The surface this nanobody covers combines exposed strands, carrying both acidic and hydrophobic side chains, with an aromatic-rich stretch at the end of the chain. It belongs to a bacterial DUF7336 domain-containing protein.

Target sequence: MKYVYLLQHSYEYEYKGEIFDEIKIIGVFATKENAEKVIDKYNSLPGFKDHPLECFHIDKFEVDNISSWDEGFLKWEDAY

Starting nanobody: QVQLVESGGGSVQAGGSLRLSCAASGVTVRFSNMGWFRQAPGKQREFVAAINIDYGRTYYADSVKGRFTITRDNAKNTMYLQMDSLKPEDTAVYYCNAKRRIALFRDKDYWGQGTQVTVSS

A model of the two together, with the target as the first chain:
């Protein structure tokens, strides 16, 4: 089976009494090790260096795996 | 911080009805999913019902289908569980759960403290 690794960064912040999430998709990598090397580089950049390492996320996905929308969707005209 | 607060629990006779409420207190947050779980004494916590916030799709455990209805009031950010045709086996502490999307494919869970539901024969 073939896999890819999604690297993201996210943190929460409060603005005007509401919690928001700042989410960045950094890239998709063939190996976990390649994503980890990018973390090492990015952790010294402005912004990224000011947040804990736990704000970086690496997630594994199987290539060619259908995960959603396998029955399509309804257009809003079809609902009227 | 965000806290979930359940209300509406209590005691009823078999065949009766109760309506549980779950509201968020503290700062405002957008949840992706909300649901109910329950735990009877000496048993594992089990899924009861859930609602997807964006699409309104609902899910029910087989043991409650046709008797329980989950709904949401978008204006008040409050979730409800209407429990009809209650049975003694529905006796449990009911917990509210909510999920917040914190990254693609990653959620943070919030749990309430629970509300007791007791159904007498």
């Amino acid at each position: 089976m073939k896999y890819v690794y999604l690297l993201q960064h996210s943190y929460e912040y409060e603005y005007k009494g509401e919690i928001f999430d700042e989410i960045k998709i950094i890239g998709v990598f063939a190996t976990k090790e390649n994503a980890e090397k990018v973390i090492d580089k990015y952790n010294s950049l402005p912004g990224f260096k000011d947040h804990p390492l736990e704000c970086f996320h690496i997630d594994k996905f199987e290539v060619d795996n259908i995960s959603s929308w396998d029955e399509g969707f309804l257009k809003w005209e079809d609902a009227y | 911080q965000v806290q979930l607060v359940e209300s509406g629990g209590g005691s009823v006779q078999a065949g009766g009805s109760l309506r549980l409420s779950c509201a968020a207190s503290g700062v405002t947050v957008r949840f992706s999913n909300m649901g109910w779980f329950r735990q009877a004494p000496g048993k594992q916590r089990e899924f009861v019902a859930a609602i997807n916030i964006d699409y309104g799709r609902t899910y029910y455990a087989d043991s409650v289908k046709g008797r329980f209805t989950i709904t949401r009031d978008n204006a008040k950010n409050t979730m409800y569980l209407q429990m009809d045709s209650l049975k003694p086996e529905d006796t449990a502490v009911y917990y509210c759960n909510a999920k917040r999307r914190i990254a693609l494919f990653r959620d943070k869970d919030y749990w309430g403290q629970g509300t007791q539901v007791t159904v007498s024969s």

Residues are numbered sequentially along each chain, not by an antibody scheme. All structures and binding effects here are computed, not measured, and may be mistaken. Each candidate is built on and compared with the template, the best design so far.

What happens when the binder's methionine 34 to isoleucine is combined with aspartate 107 to tyrosine? The candidate ranks higher and becomes the template. Neither old residue has a steady target contact, and afterwards only Ile34 grazes the target, at Tyr80. Elsewhere, binder Phe37, Arg57 and Tyr59 gain packing against target Trp76, Phe73 and Leu74, respectively. This suggests an indirect benefit, which cannot be assigned to either mutation.

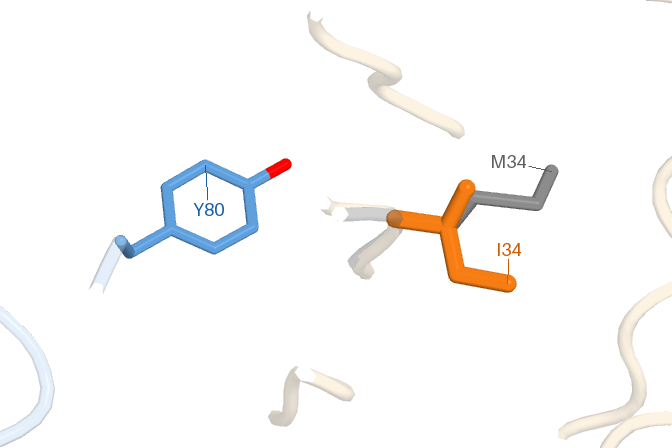
Methionine 34 to isoleucine near target Tyr80, with the old side chain gray, the new one orange and the target blue. Throughout, dashed lines are the polar contacts of just the one model drawn; some don't hold up in repeat predictions, and the text doesn't count them.

How does CDR3 respond to arginine 100 to glycine with arginine 106 to tyrosine? The modelled interface deteriorates sharply. In the template, Arg100 forms salt bridges with target Glu12 and Asp21, while Arg106 pairs with Asp59 and lies against His57. Removing both positive charges plausibly leaves these acids without partners, and no reliable pose emerges.

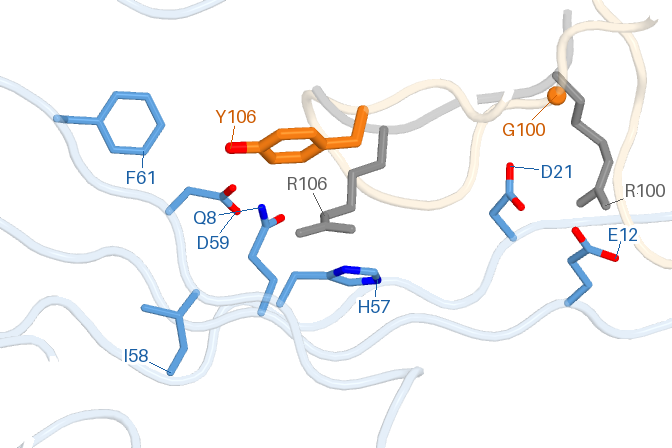
Arginine 100 to glycine and arginine 106 to tyrosine, with target Glu12, Asp21, His57 and Asp59.

What does asparagine 33 to lysine do in CDR1? Predicted affinity increases, and the mutation is carried forward. Like asparagine, lysine hydrogen-bonds to the target's Ala79 backbone and packs against Tyr80. Binder Tyr55 gains contact with target Trp69 and Arg100 with Ile19, while Ile102 leaves Asp21. A positive charge may suit the target's acidic tail, though no new salt bridge appears.

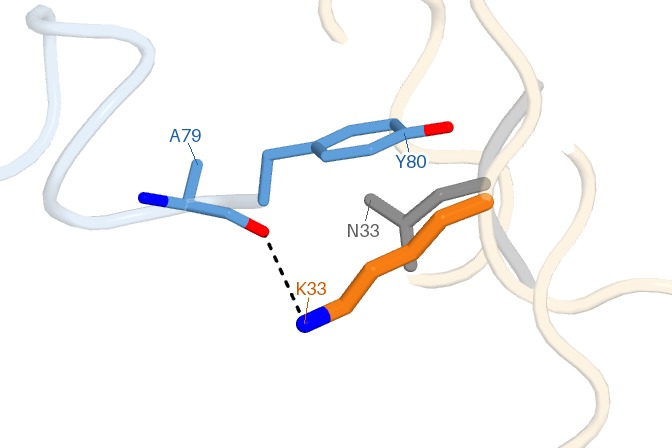
Asparagine 33 to lysine beside target Ala79 and Tyr80.

How does threonine 28 to valine fare alongside alanine 98 to leucine? This candidate ranks far lower. The template's Thr28 makes backbone-to-backbone hydrogen bonds with target Gly17 and Ile19 and rests on Glu18, while Ala98 only brushes Tyr80. The candidate cannot be placed with confidence, so lost polarity at 28 and crowding at 98 both remain possible causes.

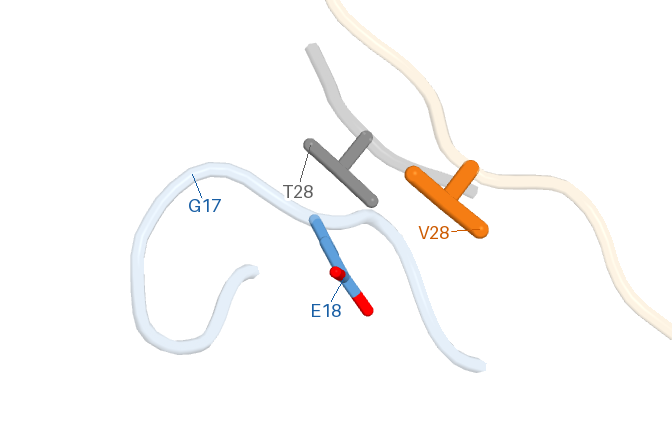
Threonine 28 to valine near target Gly17 and Glu18.

What follows from isoleucine 34 to glutamate plus isoleucine 102 to proline? The nanobody is predicted to bind much more weakly, and has no dependable pose. Position 34 usually faces a nanobody's core, where charge is costly. Proline, lacking an amide hydrogen, could also disrupt the backbone hydrogen bond from position 102 to target Ser10.

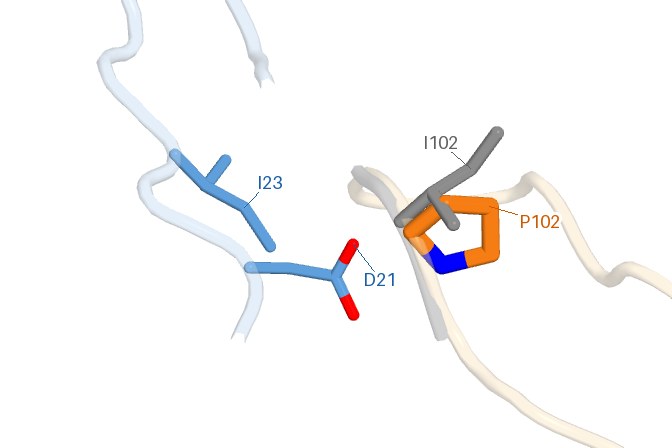
Isoleucine 102 to proline near target Asp21 and Ile23.

What about valine 27 to arginine together with arginine 106 to isoleucine? Predicted affinity decreases steeply. Arg27 keeps valine's contact with target Ile19 but loses that with Glu14. Ile106 still touches target His57 and Asp59 but cannot form the salt bridge, and binder Arg100 shifts its packing from Ile19 to Glu12. The lost charge pair is a likely contributor, though it is not tested alone.

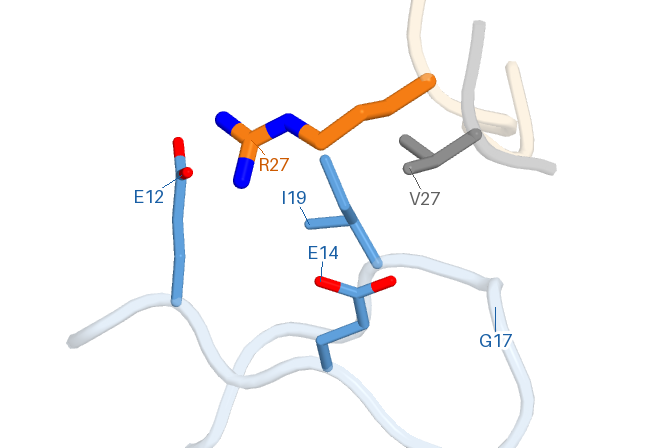
Valine 27 to arginine with target Glu12, Glu14, Gly17 and Ile19.

What is the effect of tyrosine 59 to serine in CDR2? The candidate ranks lower. Tyrosine hydrogen-bonds to the target's Phe73 backbone and lies across Leu74, Lys75, Trp76 and Ala79. Serine, apparently too short, holds none of these. Binder Lys33 and Gly35 also lose their hydrogen bonds to target Ala79 and Tyr80, and Phe37 leaves Trp76, suggesting that the ring supports the whole patch.

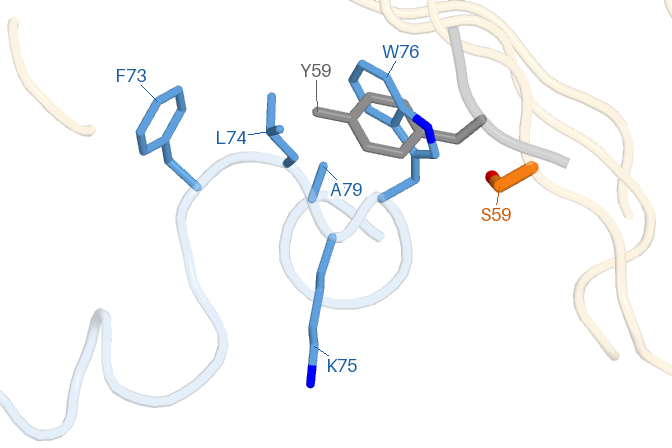
Tyrosine 59 to serine beside target Phe73, Leu74, Lys75, Trp76 and Ala79.

Where does arginine 101 to glutamate with leucine 104 to phenylalanine lead? The modelled interface deteriorates. Phe104 keeps the backbone hydrogen bond to target Gln8 and adds packing on Gln8, Ile23 and Ile25. However, Glu101 puts a negative charge near target Asp21, which arginine only skimmed, and binder Lys33 loses its bond to Ala79. Repulsion may outweigh the extra packing, but the two effects are not separated.

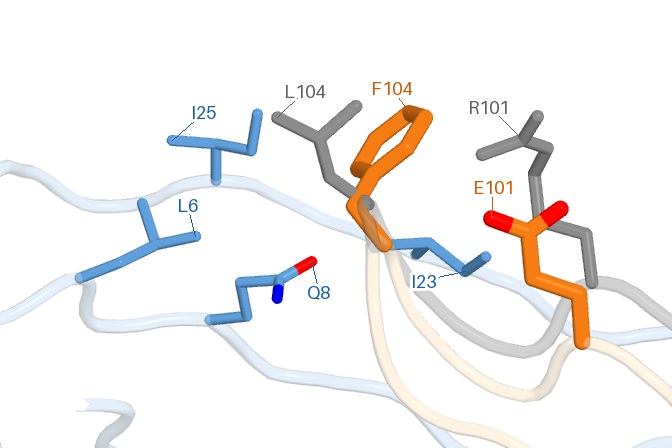
Arginine 101 to glutamate and leucine 104 to phenylalanine, with target Leu6, Gln8, Ile23 and Ile25.

How does arginine 100 to lysine compare? It ranks far lower. Lysine keeps the salt bridges to target Glu12 and Asp21 but loses the packing on Ile19. The pose shifts, taking binder Phe37 and Phe47 off target Trp76 and breaking Lys33's bond to Ala79. Arginine's broad, flat guanidinium group seems to set a geometry that charge alone cannot.

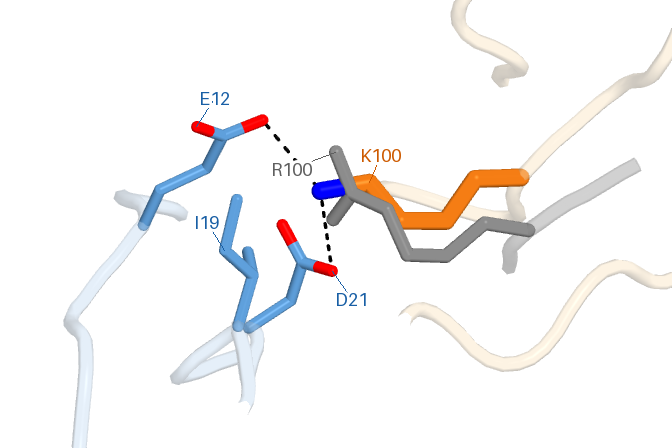
Arginine 100 to lysine among target Glu12, Ile19 and Asp21.

What comes of tyrosine 55 to valine paired with arginine 101 to proline? The candidate is predicted to bind more tightly and becomes the template. Position 55 trades target Trp69 for Phe73, while Pro101 remains at the fringe of Asp21. Binder Asn52 gains packing on target Ala79, and Arg106 a hydrogen bond to the Ile58 backbone. Valine may let CDR2 settle closer, and proline may stiffen CDR3; either could be responsible.

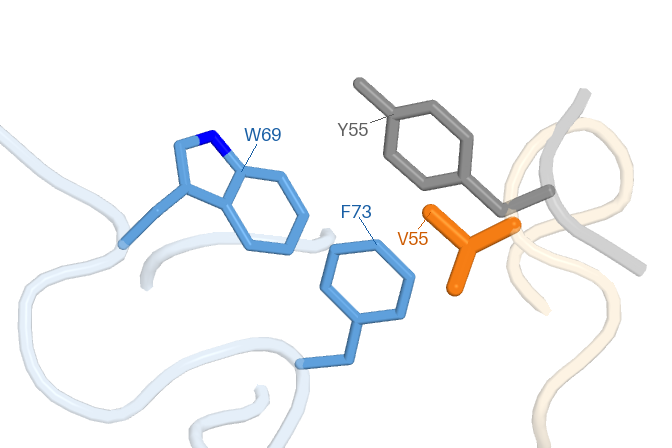
Tyrosine 55 to valine near target Trp69 and Phe73.

How does threonine 28 to isoleucine perform? Predicted affinity decreases. The backbone bonds to target Gly17 and Ile19 and the packing on Glu18 all persist, so the contacts do not explain the drop. A larger, nonpolar side chain may be less suitable beside glutamate.

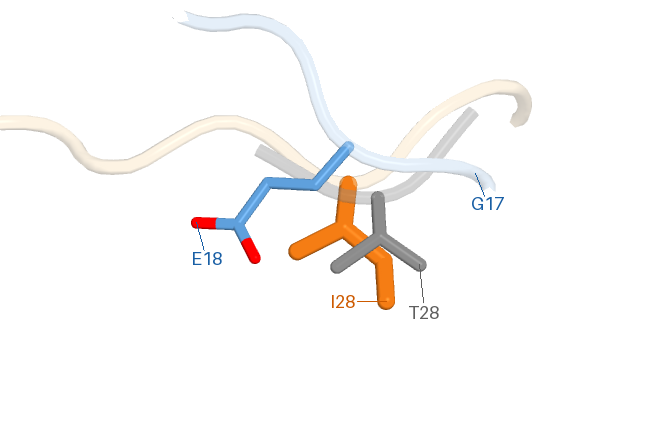
Threonine 28 to isoleucine beside target Gly17 and Glu18.

What does glycine 56 to aspartate bring to CDR2? The ranking is essentially unchanged, and the template stays. Neither residue engages the target steadily. Binder Arg106 loses its bond to target Ile58 at no evident cost.

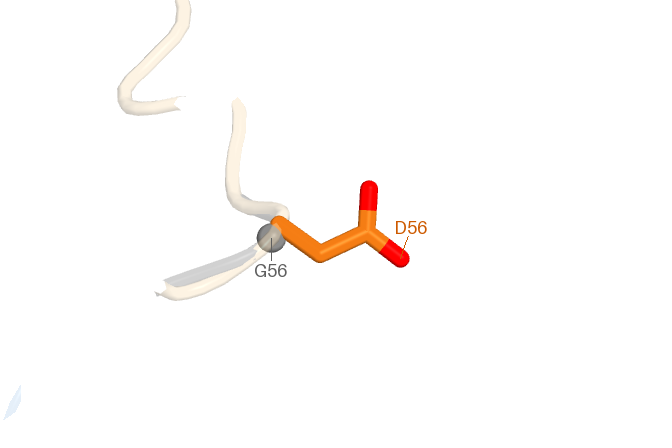
Glycine 56 to aspartate, with no target residue close enough to show.

And threonine 28 to alanine? This candidate ranks lower, again with the contacts to target Gly17, Glu18 and Ile19 intact. Since both a larger and a smaller nonpolar residue fall short, threonine's hydroxyl may be what matters.

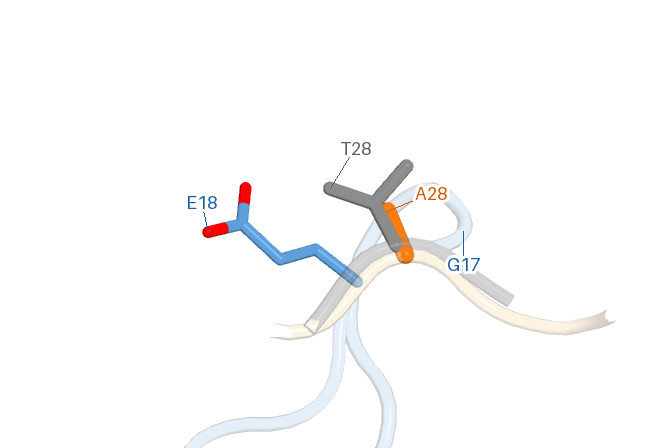
Threonine 28 to alanine beside target Gly17 and Glu18.

What results from arginine 57 to leucine? Predicted affinity holds about level, so the template is kept. Leucine rests on target Phe73 as arginine does, suggesting that this contact needs hydrocarbon more than charge. Binder Arg106 again lets go of the target's Ile58 backbone.

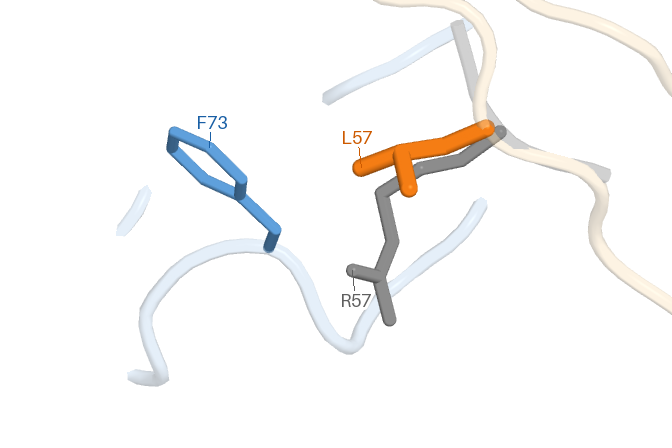
Arginine 57 to leucine against target Phe73.

How does threonine 28 to valine behave with asparagine 97 to serine? The modelled interface deteriorates markedly. Val28 keeps threonine's contacts, but Ser97 loses asparagine's hydrogen bonds and packing with target Tyr80. The pose moves, and binder Lys33 and Gly35 also release Tyr80. Serine is probably too short to secure this terminal residue, although losing the hydroxyl at 28 may add to the damage.

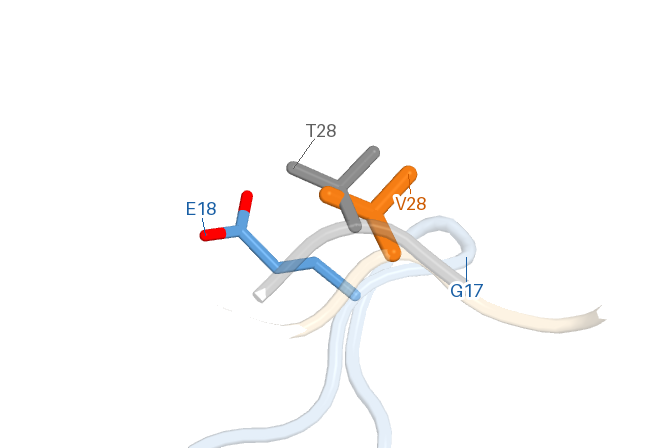
Threonine 28 to valine next to target Gly17 and Glu18.

What happens with asparagine 52 to tryptophan? The nanobody is predicted to bind far more weakly. Asparagine packs on target Ala79 and hydrogen-bonds to its backbone, whereas tryptophan finds no stable contact. Binder Gly35 and Phe37 lose target Tyr80, and Val55 loses Phe73, as though the bulky ring pushes the surfaces apart.

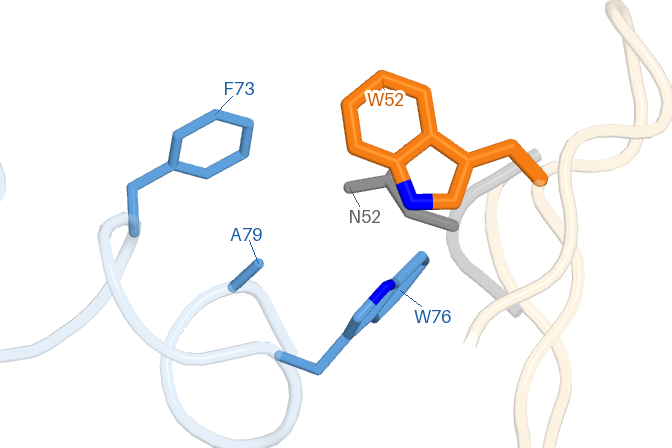
Asparagine 52 to tryptophan near target Phe73, Trp76 and Ala79.

What does valine 55 to asparagine do? The candidate ranks much lower. The polar amide gives up valine's packing on target Phe73, and binder Asn52 loses its hold on Ala79. New contacts, from binder Thr28 to target Gly17 and Phe47 to Glu77, do not compensate. Hydrophobic contact here appears to keep CDR2 seated.

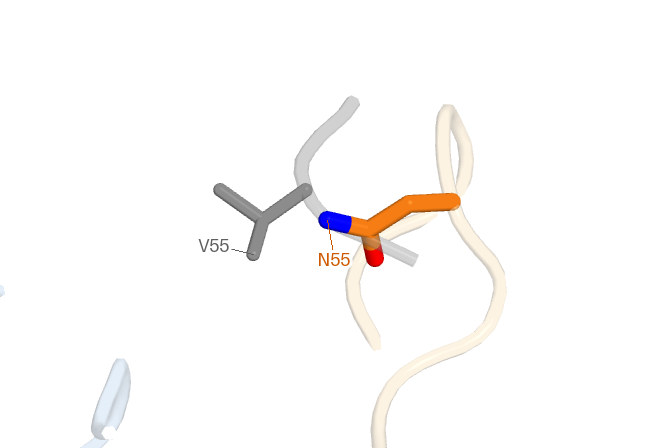
Valine 55 to asparagine, with no target residue near enough to draw.

The best design overall carries asparagine 33 to lysine, methionine 34 to isoleucine, tyrosine 55 to valine, arginine 101 to proline and aspartate 107 to tyrosine. It ranks far higher than the starting nanobody, and its interface is predicted with moderate confidence.

Final nanobody: QVQLVESGGGSVQAGGSLRLSCAASGVTVRFSKIGWFRQAPGKQREFVAAINIDVGRTYYADSVKGRFTITRDNAKNTMYLQMDSLKPEDTAVYYCNAKRPIALFRYKDYWGQGTQVTVSS

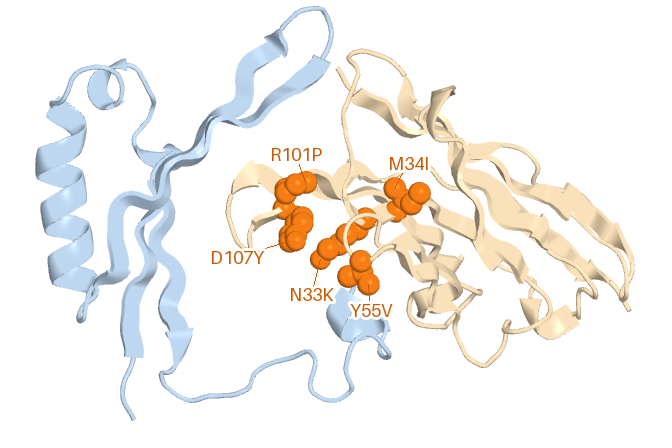
The final complex, with the target pale blue, the binder pale orange and mutated side chains as orange spheres.

Along the target's strands, the predictions favor positive side chains facing the acids: binder Arg100 at Glu12 and Asp21, Arg106 at Asp59, and Lys108 at Glu12. Backbone hydrogen bonds from binder positions 28, 102 and 104 accompany them, with threonine preferred at 28, while Leu104 and Phe105 cover target Ile25, Leu6 and Phe61.

At the target's tail, they favor a large aromatic at binder position 59, a hydrophobic residue at 55 against Phe73, lysine at 33, and asparagines at 52 and 97 to hold Ala79 and Tyr80. Positions 56 and 57 tolerate the changes tried. The predictions argue against replacing Arg100 even with lysine, making 28 nonpolar, shrinking 59, adding bulk at 52 or putting a polar amide at 55. On the weaker evidence of paired mutations, they also discourage losing the charge at 106, shortening 97, and introducing glutamate at 34 or 101 or proline at 102.